# Reading an antibody interface on an ArsR family regulator

A lone tryptophan is the only aromatic residue in a site built from strands, helices and loops on our target, an ArsR family transcriptional regulator from the Asgard group. The binder is an antibody Fv, numbered sequentially along each chain. All structures and binding effects described here are computed, with none measured in a laboratory.

Target sequence: MNKNGTWKVTPLKSCILAILEKRGGVIIENDLENSLRDMYGDFSESELNKALMTLENQGLVHVGWISKTKRRIQAMTKDMHFLAVGED

Starting design: VH: QVQLEQSGAEVKKPGSSVKVSCKASGPTFSNSIISWVRQAPGQGLEWMGRILIFFDRTNYAQKFQGRVTFTADKSTATSYMELRSLKSEDTAVYYCARTDLKNYFMAMDVWGLGTTVTVSS VL: DIVMTQSPLSLPVIPGEPASISCRSSQSLQHGNYTIYLDWYLQKPGQSPQLLIYLLSDRASGVPDRFSGSGSGTDFTLTISRVEAEDVGVYYCLQNDAARPSTFGGGTKLEIK

Modelled complex:
């Protein structure tokens, strides 16, 4: 749901990239999930994993581990401006 | 194992600039964050800013906006902090510190030994 | 920039006793279930600072389990369950979010009575 209380068709992958730009290019998975619930709405773990895999296959993000249970997601583009034009 | 080697002590006159280097040994410089922290004599730690090497992005503390510039040279694994328009209150030990995003996310897990900068007339 | 205020400024402790160091932020570091980015550092006399606690409560490698971090909202605490002589030095909290400038607290000097 967007700011105006209406559903906007924004792909999950695009929301991930926008969140990464806002967070300085790196985010812990817990915070990505919370930001996505706020920006995108409900999604399954499978949907998130598929979106992350697609972005990683495209060379746009890297998904790694901080610990056994904490993933980090980081942008792989040096110019987040290209990916997140118009973000506050 | 990462080590941070900082350039030697500097004595500067007011109004001049100083550029401190911080060379990282070991892997993963391009995925590191280098932070700069200073400590005036008898005072606490003061965060100056960071450079996110891969993203070529800097965050500066508001106090230093416009006076400080961080750069990095990936080919030599060296980062630099330049502080301009020096004043006597800039006399301090300047530390560089590294964050390994893999292990500690944003925390500064490796610290240099510090570079003493003395600003005197 | 977020202001971090530590107390006390100086904390004399008898070895074997517990100690607590407080850190308060000028704005909430807690937003729902989001991660709280708060670190603790120790600077022993004559040394560079060293990381103790990151992500609010996670201990860095080699840090004894007598050190623990906790807190919520604007109020954070470093607890040492049993102070040892090697724990002397100045403790600093740091709010350390990637999206904004970080800020240190003013420091708390832990010393042996």
């Amino acid at each position: 749901m967007n700011k105006n209380g209406t559903w906007k068709v924004t792909p999950l992958k695009s929301c991930i990239l926008a969140i990464l730009e806002k967070r300085g290019g790196v985010i812990i998975e817990n915070d990505l999930e919370n930001s996505l619930r706020d920006m995108y709405g409900d999604f399954s773990e499978s949907e998130l994993n598929k979106a992350l895999m697609t972005l990683e296959n495209q060379g746009l993000v890297h998904v790694g581990w901080i610990s056994k249970t904490k993933r980090r997601i980081q942008a792989m583009t040096k110019d987040m401006h290209f990916l997140a034009v118009g973000e506050d | 194992q990462v080590q941070l080697e900082q350039s030697g002590a500097e004595v500067k006159k007011p109004g001049s600039s100083v550029k401190v280097s911080c060379k990282a040994s070991g892997p993963t410089f391009s995925n590191s964050i280098i932070s700069w922290v200073r400590q005036a004599p008898g005072q606490g730690l003061e965060w100056m800013g960071r450079i996110l090497i891969f993203f070529d992005r800097t965050n500066y503390a508001q106090k230093f906006q416009g006076r400080v510039t961080f750069t990095a040279d990936k080919s030599t694994a060296t980062s630099y902090m330049e502080l301009r328009s020096l004043k006597s209150e800039d006399t301090a030990v300047y530390y560089c510190a590294r964050t390994d995003l893999k292990n500690y996310f944003m925390a500064m897990d490796v610290w240099g030994l510090g570079t003493t900068v003395t600003v005197s007339s | 920039d977020i202001v971090m205020t530590q107390s006390p400024l100086s904390l004399p402790v008898i070895p074997g006793e517990p100690a607590s160091i407080s850190c308060r932020s000028s704005q909430s570091l807690q937003h729902g279930n989001y991660t709280i980015y708060l670190d603790w550092y120790l600077q022993k006399p004559g040394q560079s600072p060293q990381l103790l606690i990151y992500l609010l409560s996670d201990r860095a490698s080699g840090v004894p389990d007598r050190f623990s971090g906790s807190g919520s909202g604007t109020d954070f605490t470093l607890t040492i369950s049993r102070v040892e002589a090697e724990d002397v030095g100045v403790y600093y909290c740091l709010q350390n979010d990637a999206a904004r400038p970080s800020t240190f607290g003013g420091g708390t000097k832990l010393e042996i009575k």

Each round mutates the parent, meaning the best design so far.

## The light-chain loops and CDR-H3

How does a variant with heavy-chain K102L and light-chain T35N bind compared with the parent? It is predicted to bind far more weakly. In the parent, light-chain T35 hydrogen bonds to target N30 and D31, while heavy-chain K102 only grazes target W65, I66 and R72. Asparagine may fit the threonine's partners poorly, but the variant cannot be placed reliably, and neither mutation can be singled out.

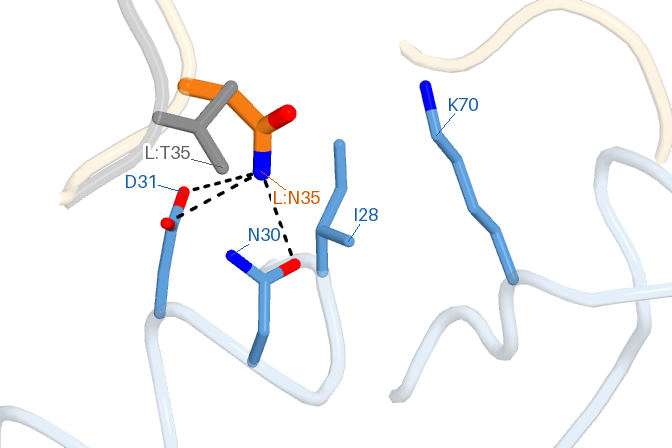
Light-chain T35N near target I28, N30, D31 and K70, with the old side chain gray, the new one orange and target residues blue. Each close-up shows one of several predicted models, with close polar atoms joined by dashes; the text goes by what most predictions agree on, which may be fewer bonds.

Are light-chain N33G and Y34G likely to gain or lose affinity? Likely neither: predicted affinity holds, and the parent stays. Light-chain N33 had backbone hydrogen bonds to target N30 and N34, and its tyrosine neighbor had packing or hydrogen bonds with target D31, N34, S35 and D38. The glycines hardly reach this helix. New contacts may compensate, including heavy-chain L101 against target Q74 and light-chain H31 against target D31.

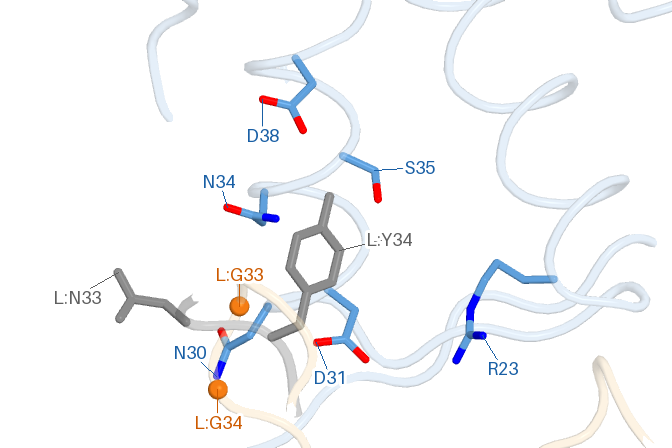
Light-chain N33G and Y34G beside target N30, D31, N34, S35 and D38.

Is the light-chain L55D variant predicted to bind more strongly? No, it appears to bind far more weakly, with no dependable bound structure. The leucine sits at the fringe of target I28 and K70. Although aspartate might seem a partner for that lysine, the cost of placing a charge beside isoleucine plausibly dominates.

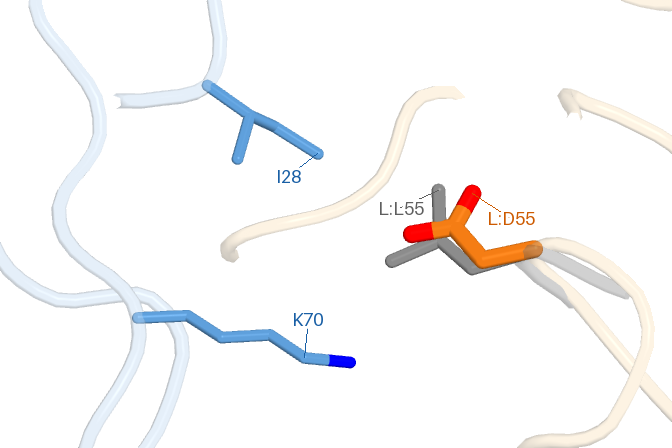
Light-chain L55D, laid onto the parent's pose, with target I28 and K70.

With heavy-chain L101F and light-chain T35N and A98G, is binding tightened or loosened? Loosened, by the look of the prediction, which leaves the pose uncertain. Heavy-chain L101 had skimmed target V26, I66, R72 and Q74, and light-chain A98 had skimmed target R23 and V26. T35N again accompanies a loss, which casts suspicion on disturbing the bonds to the target helix without proving the point.

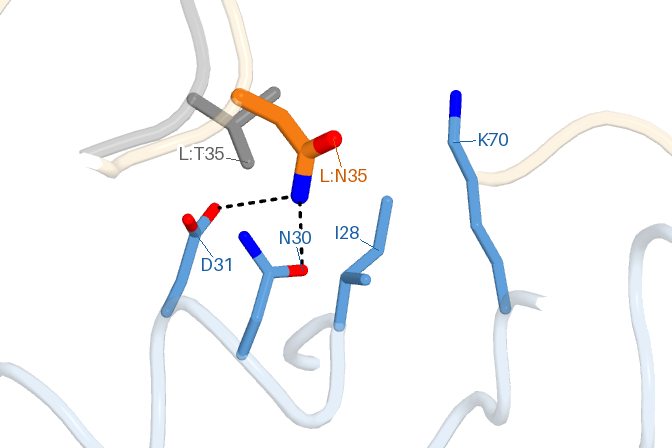
Light-chain T35N among target I28, N30, D31 and K70.

## CDR-H2 and the target strands

Do heavy-chain F54N and F55H with light-chain D58N damage binding? They don't; modelled binding is stable, and the parent is kept. The phenylalanines had rested on target G25, A75, M76 and T77. Their polar replacements still pack around target A75 and M76 and add backbone hydrogen bonds to A75 and T77. These may offset the lost salt bridge between light-chain D58 and target K70.

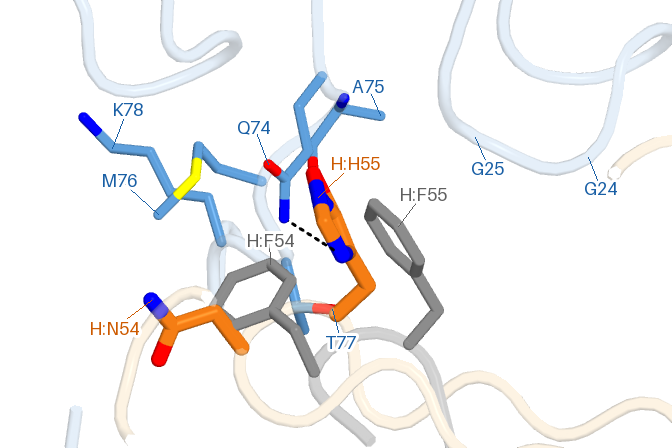
Heavy-chain F54N and F55H with target G25, A75, M76 and T77.

How does binding compare after heavy-chain R57K and F105Y plus light-chain A98G? It is predicted to be far weaker, and no trustworthy pose emerges. The original arginine and alanine made only glancing contact, whereas heavy-chain F105 lay against target V26, I27, I28 and I66. Pushing a tyrosine hydroxyl into that hydrophobic patch is a plausible cause, though it is not tested alone.

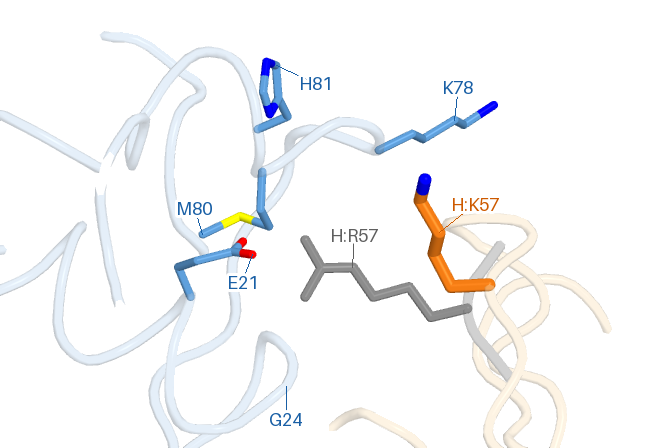
Heavy-chain R57K, laid onto the parent's pose, near target E21, G24 and M80.

## CDR-L1 along the target helix

Should light-chain T35D and Y37E gain or lose affinity? They are expected to lose a great deal. Both original side chains hydrogen bond to target D31, and the tyrosine also leans on target I28. The variant has no convincing placement, but acidic side chains crowded around an aspartate would probably replace those bonds with repulsion.

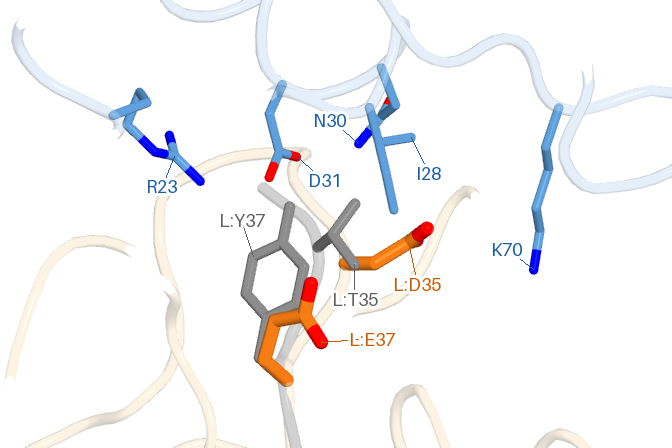
Light-chain T35D and Y37E, laid onto the parent's pose, with target I28, N30 and D31.

Is light-chain H31E predicted to strengthen binding? No, it appears comparable and is not carried forward. Neither histidine nor glutamate keeps a lasting contact with the target, which probably explains why acid is tolerated here. Hydrogen bonds from light-chain Y34 to the target N34 backbone and from light-chain T35 to target N30 disappear without evident cost.

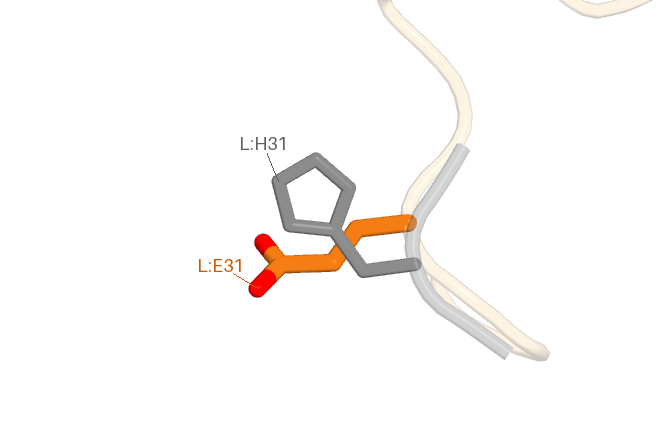
Light-chain H31E, with no target residue close enough to draw.

## CDR-H3, CDR-L3 and their neighbors

Do heavy-chain K102D and F105G tighten or loosen binding? They loosen it in the prediction, and the bound arrangement is unresolved. The lysine had little contact to lose, but glycine removes the whole ring that covered target V26, I27, I28 and I66. Lost hydrophobic packing is a reasonable inference, although this round alone cannot separate the mutations.

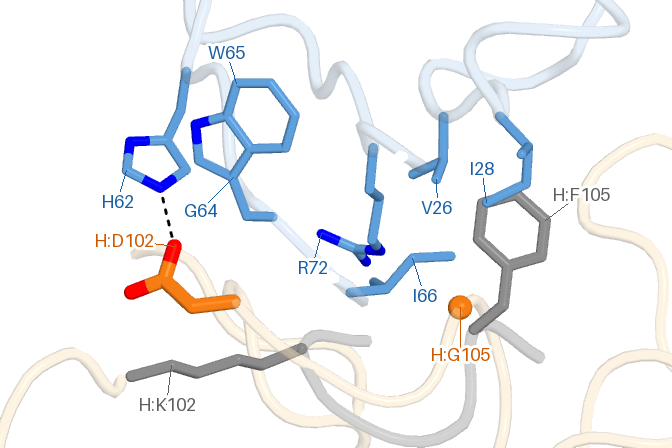
Heavy-chain K102D and F105G with target V26, I28, W65, I66 and R72.

Does light-chain D97M damage binding? It doesn't; computed binding is stable, and the parent remains. Neither side chain engages the target consistently in this background, so exchanging charge for a nonpolar group seems to matter little. The bond from light-chain T35 to target N30 again drops out.

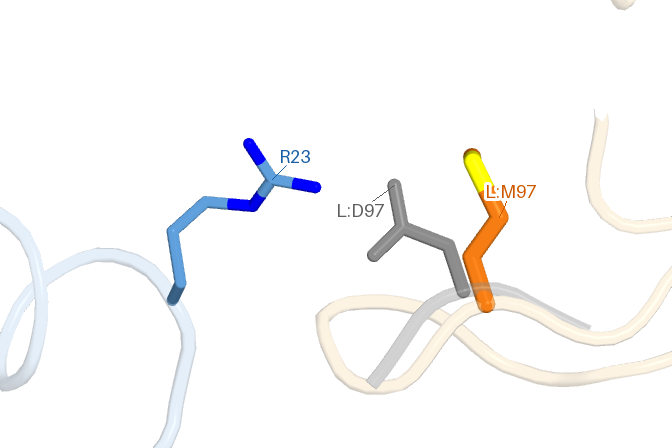
Light-chain D97M near target R23.

How does heavy-chain K102D alone compare with the parent? It is predicted to bind far more tightly and becomes the new parent. The lysine had held a positive charge near target R72, and aspartate now forms a salt bridge with that arginine. Its backbone also hydrogen bonds to the backbone of target S67, and heavy-chain N103 gains a backbone bond to the same serine. Complementary charge appears to seat the loop against the target. This also points to F105G as the cause of the loss when the two were paired.

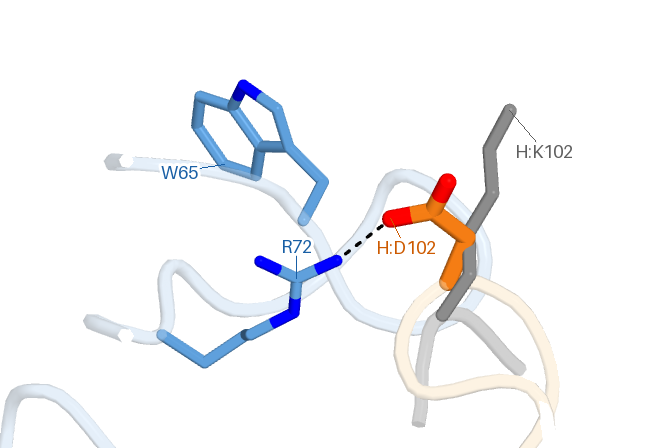
Heavy-chain K102D beside target W65 and R72.

Are heavy-chain F54L, L101T and F105L likely to gain or lose affinity? They are predicted to lose it, so the K102D parent stands. Threonine at heavy-chain 101 keeps target V26 but gives up R72 and Q74. Leucine at heavy-chain 105 keeps the hydrophobic patch but also leaves target R72, while heavy-chain 54 shifts from target Q74 to A75 and T77. Backbone bonds to target S67 are lost too, suggesting that the smaller side chains together support the loop less well.

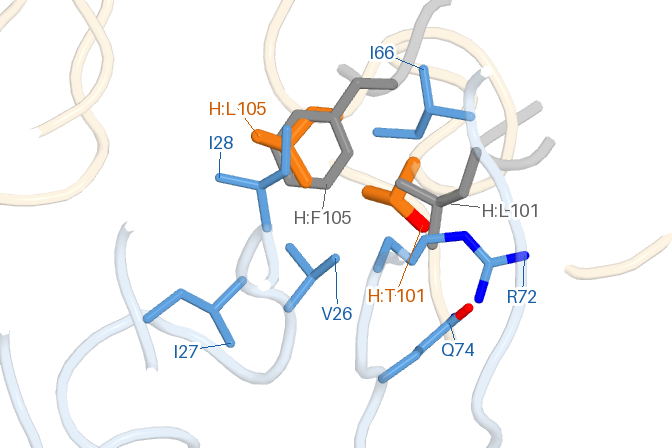
Heavy-chain L101T and F105L with target V26, I27, I28, I66, R72 and Q74.

Is a variant with heavy-chain N31R and N103H and light-chain A99W predicted to bind more strongly? No, it appears to bind more weakly. Heavy-chain 31 loses its hydrogen bond to target Q74, and heavy-chain 102 and 103 lose their backbone bonds to target S67. Tryptophan rests on target R23 as alanine did, so its bulk seemingly fails to repay those polar losses.

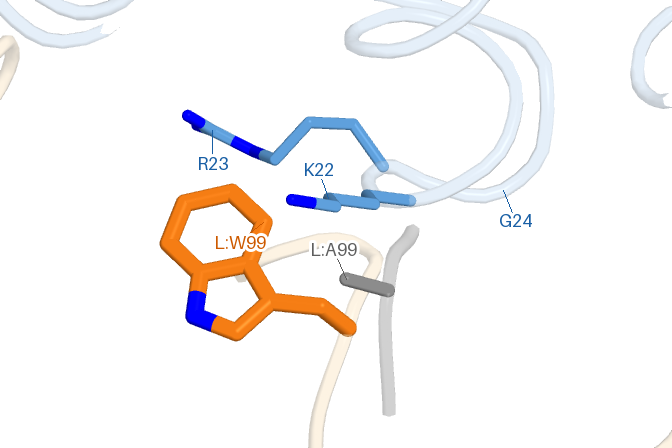
Light-chain A99W against target K22, R23 and G24.

With heavy-chain F105N and light-chain Y54R, is binding tightened or loosened? Greatly loosened, according to the prediction, which finds no reliable pose. Asparagine offers a small polar amide to the patch that phenylalanine covered. The framework tyrosine had only brushed target I66 and S67, so the missing phenylalanine is the likelier cause, though the added charge may contribute.

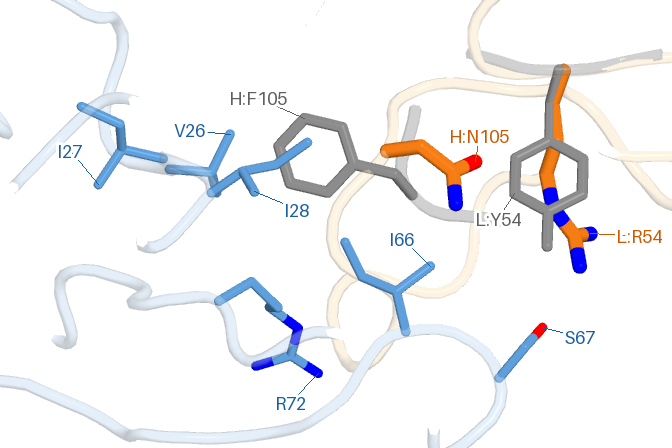
Heavy-chain F105N and light-chain Y54R, laid onto the parent's pose, with target V26, I28, I66, S67 and R72.

## The loops around the hydrophobic patch

Do heavy-chain T28G and N103K with light-chain N33G damage binding? They don't; predicted binding improves, and all three enter the parent. Heavy-chain K103 keeps a backbone bond to target S67, heavy-chain 28 has no stable contact before or after, and light-chain 33 loses its bond to target N30. Meanwhile, heavy-chain F55 and light-chain A98 settle against target G24. A shift in seating may help, but the contacts at the mutated positions do not explain the gain.

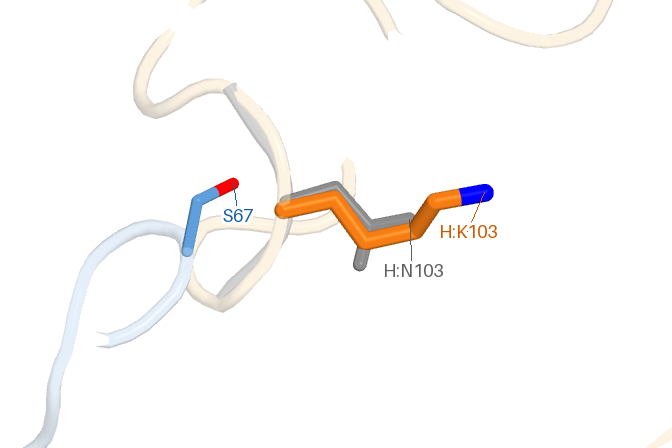
Heavy-chain N103K beside target S67.

How does a variant adding heavy-chain F55L and light-chain Y34G bind? It is modelled to bind more tightly and becomes the parent. The phenylalanine had spread over target G24, G25, A75 and T77, whereas leucine sits on target A75 and M76. Glycine gives up the tyrosine's packing on target D31 and N34, and light-chain T35 loses its backbone bond to target D31. Less bulk may ease the fit, but these contacts offer no clear explanation, and neither mutation earns the credit alone.

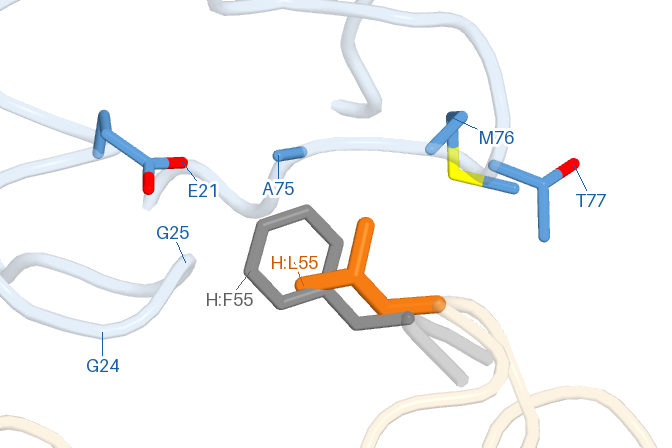
Heavy-chain F55L with target G24, G25, A75, M76 and T77.

Is light-chain Y37R likely to gain or lose affinity? Likely neither; computed affinity holds, and the parent keeps tyrosine. Arginine exchanges packing on target I28 and a hydrogen bond to target D31 for a salt bridge with that aspartate. Light-chain T35 picks up contact with target I28 and regains its backbone bond to target D31, so the trade appears even.

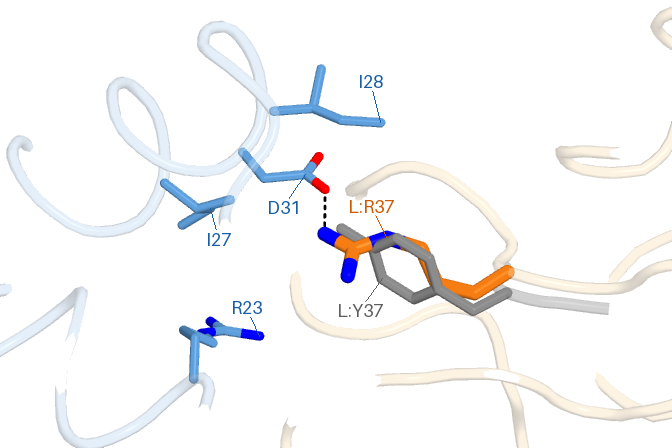
Light-chain Y37R near target R23, I27, I28 and D31.

## The whole interface

The best design in the series carries heavy-chain T28G, F55L, K102D and N103K with light-chain N33G and Y34G. It is predicted to bind far better than the starting design, and its interface is modelled with confidence.

Final design: VH: QVQLEQSGAEVKKPGSSVKVSCKASGPGFSNSIISWVRQAPGQGLEWMGRILIFLDRTNYAQKFQGRVTFTADKSTATSYMELRSLKSEDTAVYYCARTDLDKYFMAMDVWGLGTTVTVSS VL: DIVMTQSPLSLPVIPGEPASISCRSSQSLQHGGGTIYLDWYLQKPGQSPQLLIYLLSDRASGVPDRFSGSGSGTDFTLTISRVEAEDVGVYYCLQNDAARPSTFGGGTKLEIK

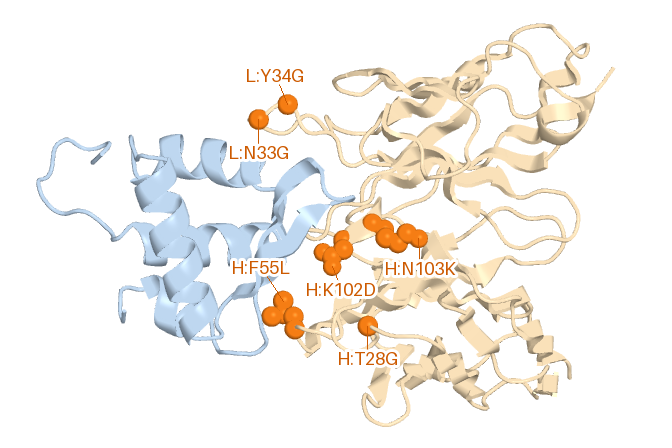
The final complex, with the target pale blue, the binder pale orange and side chains that differ from the start as orange spheres.

What does this target want from a binder? The predictions favor phenylalanine at heavy-chain 105, covering target V26, I27, I28 and I66, with leucine at heavy-chain 101 against target V26, R72 and Q74. Every variant replacing either fares worse, though always in company with other mutations. The clearest isolated gain comes from aspartate at heavy-chain 102, which pairs with target R72 as the loop's backbone bonds to target S67.

On the target helix, the predictions favor hydrogen bond donors facing target D31: threonine at light-chain 35 and tyrosine or arginine at light-chain 37. Light-chain 55 is better as a leucine beside target I28 than as an aspartate. The margins allow more freedom, with glycine accepted at light-chain 33 and 34, and either hydrophobic or polar residues at heavy-chain 54 and 55.

The predictions argue against acidic side chains facing target D31 or I28, lysine facing target R72, smaller or more polar replacements for heavy-chain F105, and changes that pull CDR-H3 away from target S67.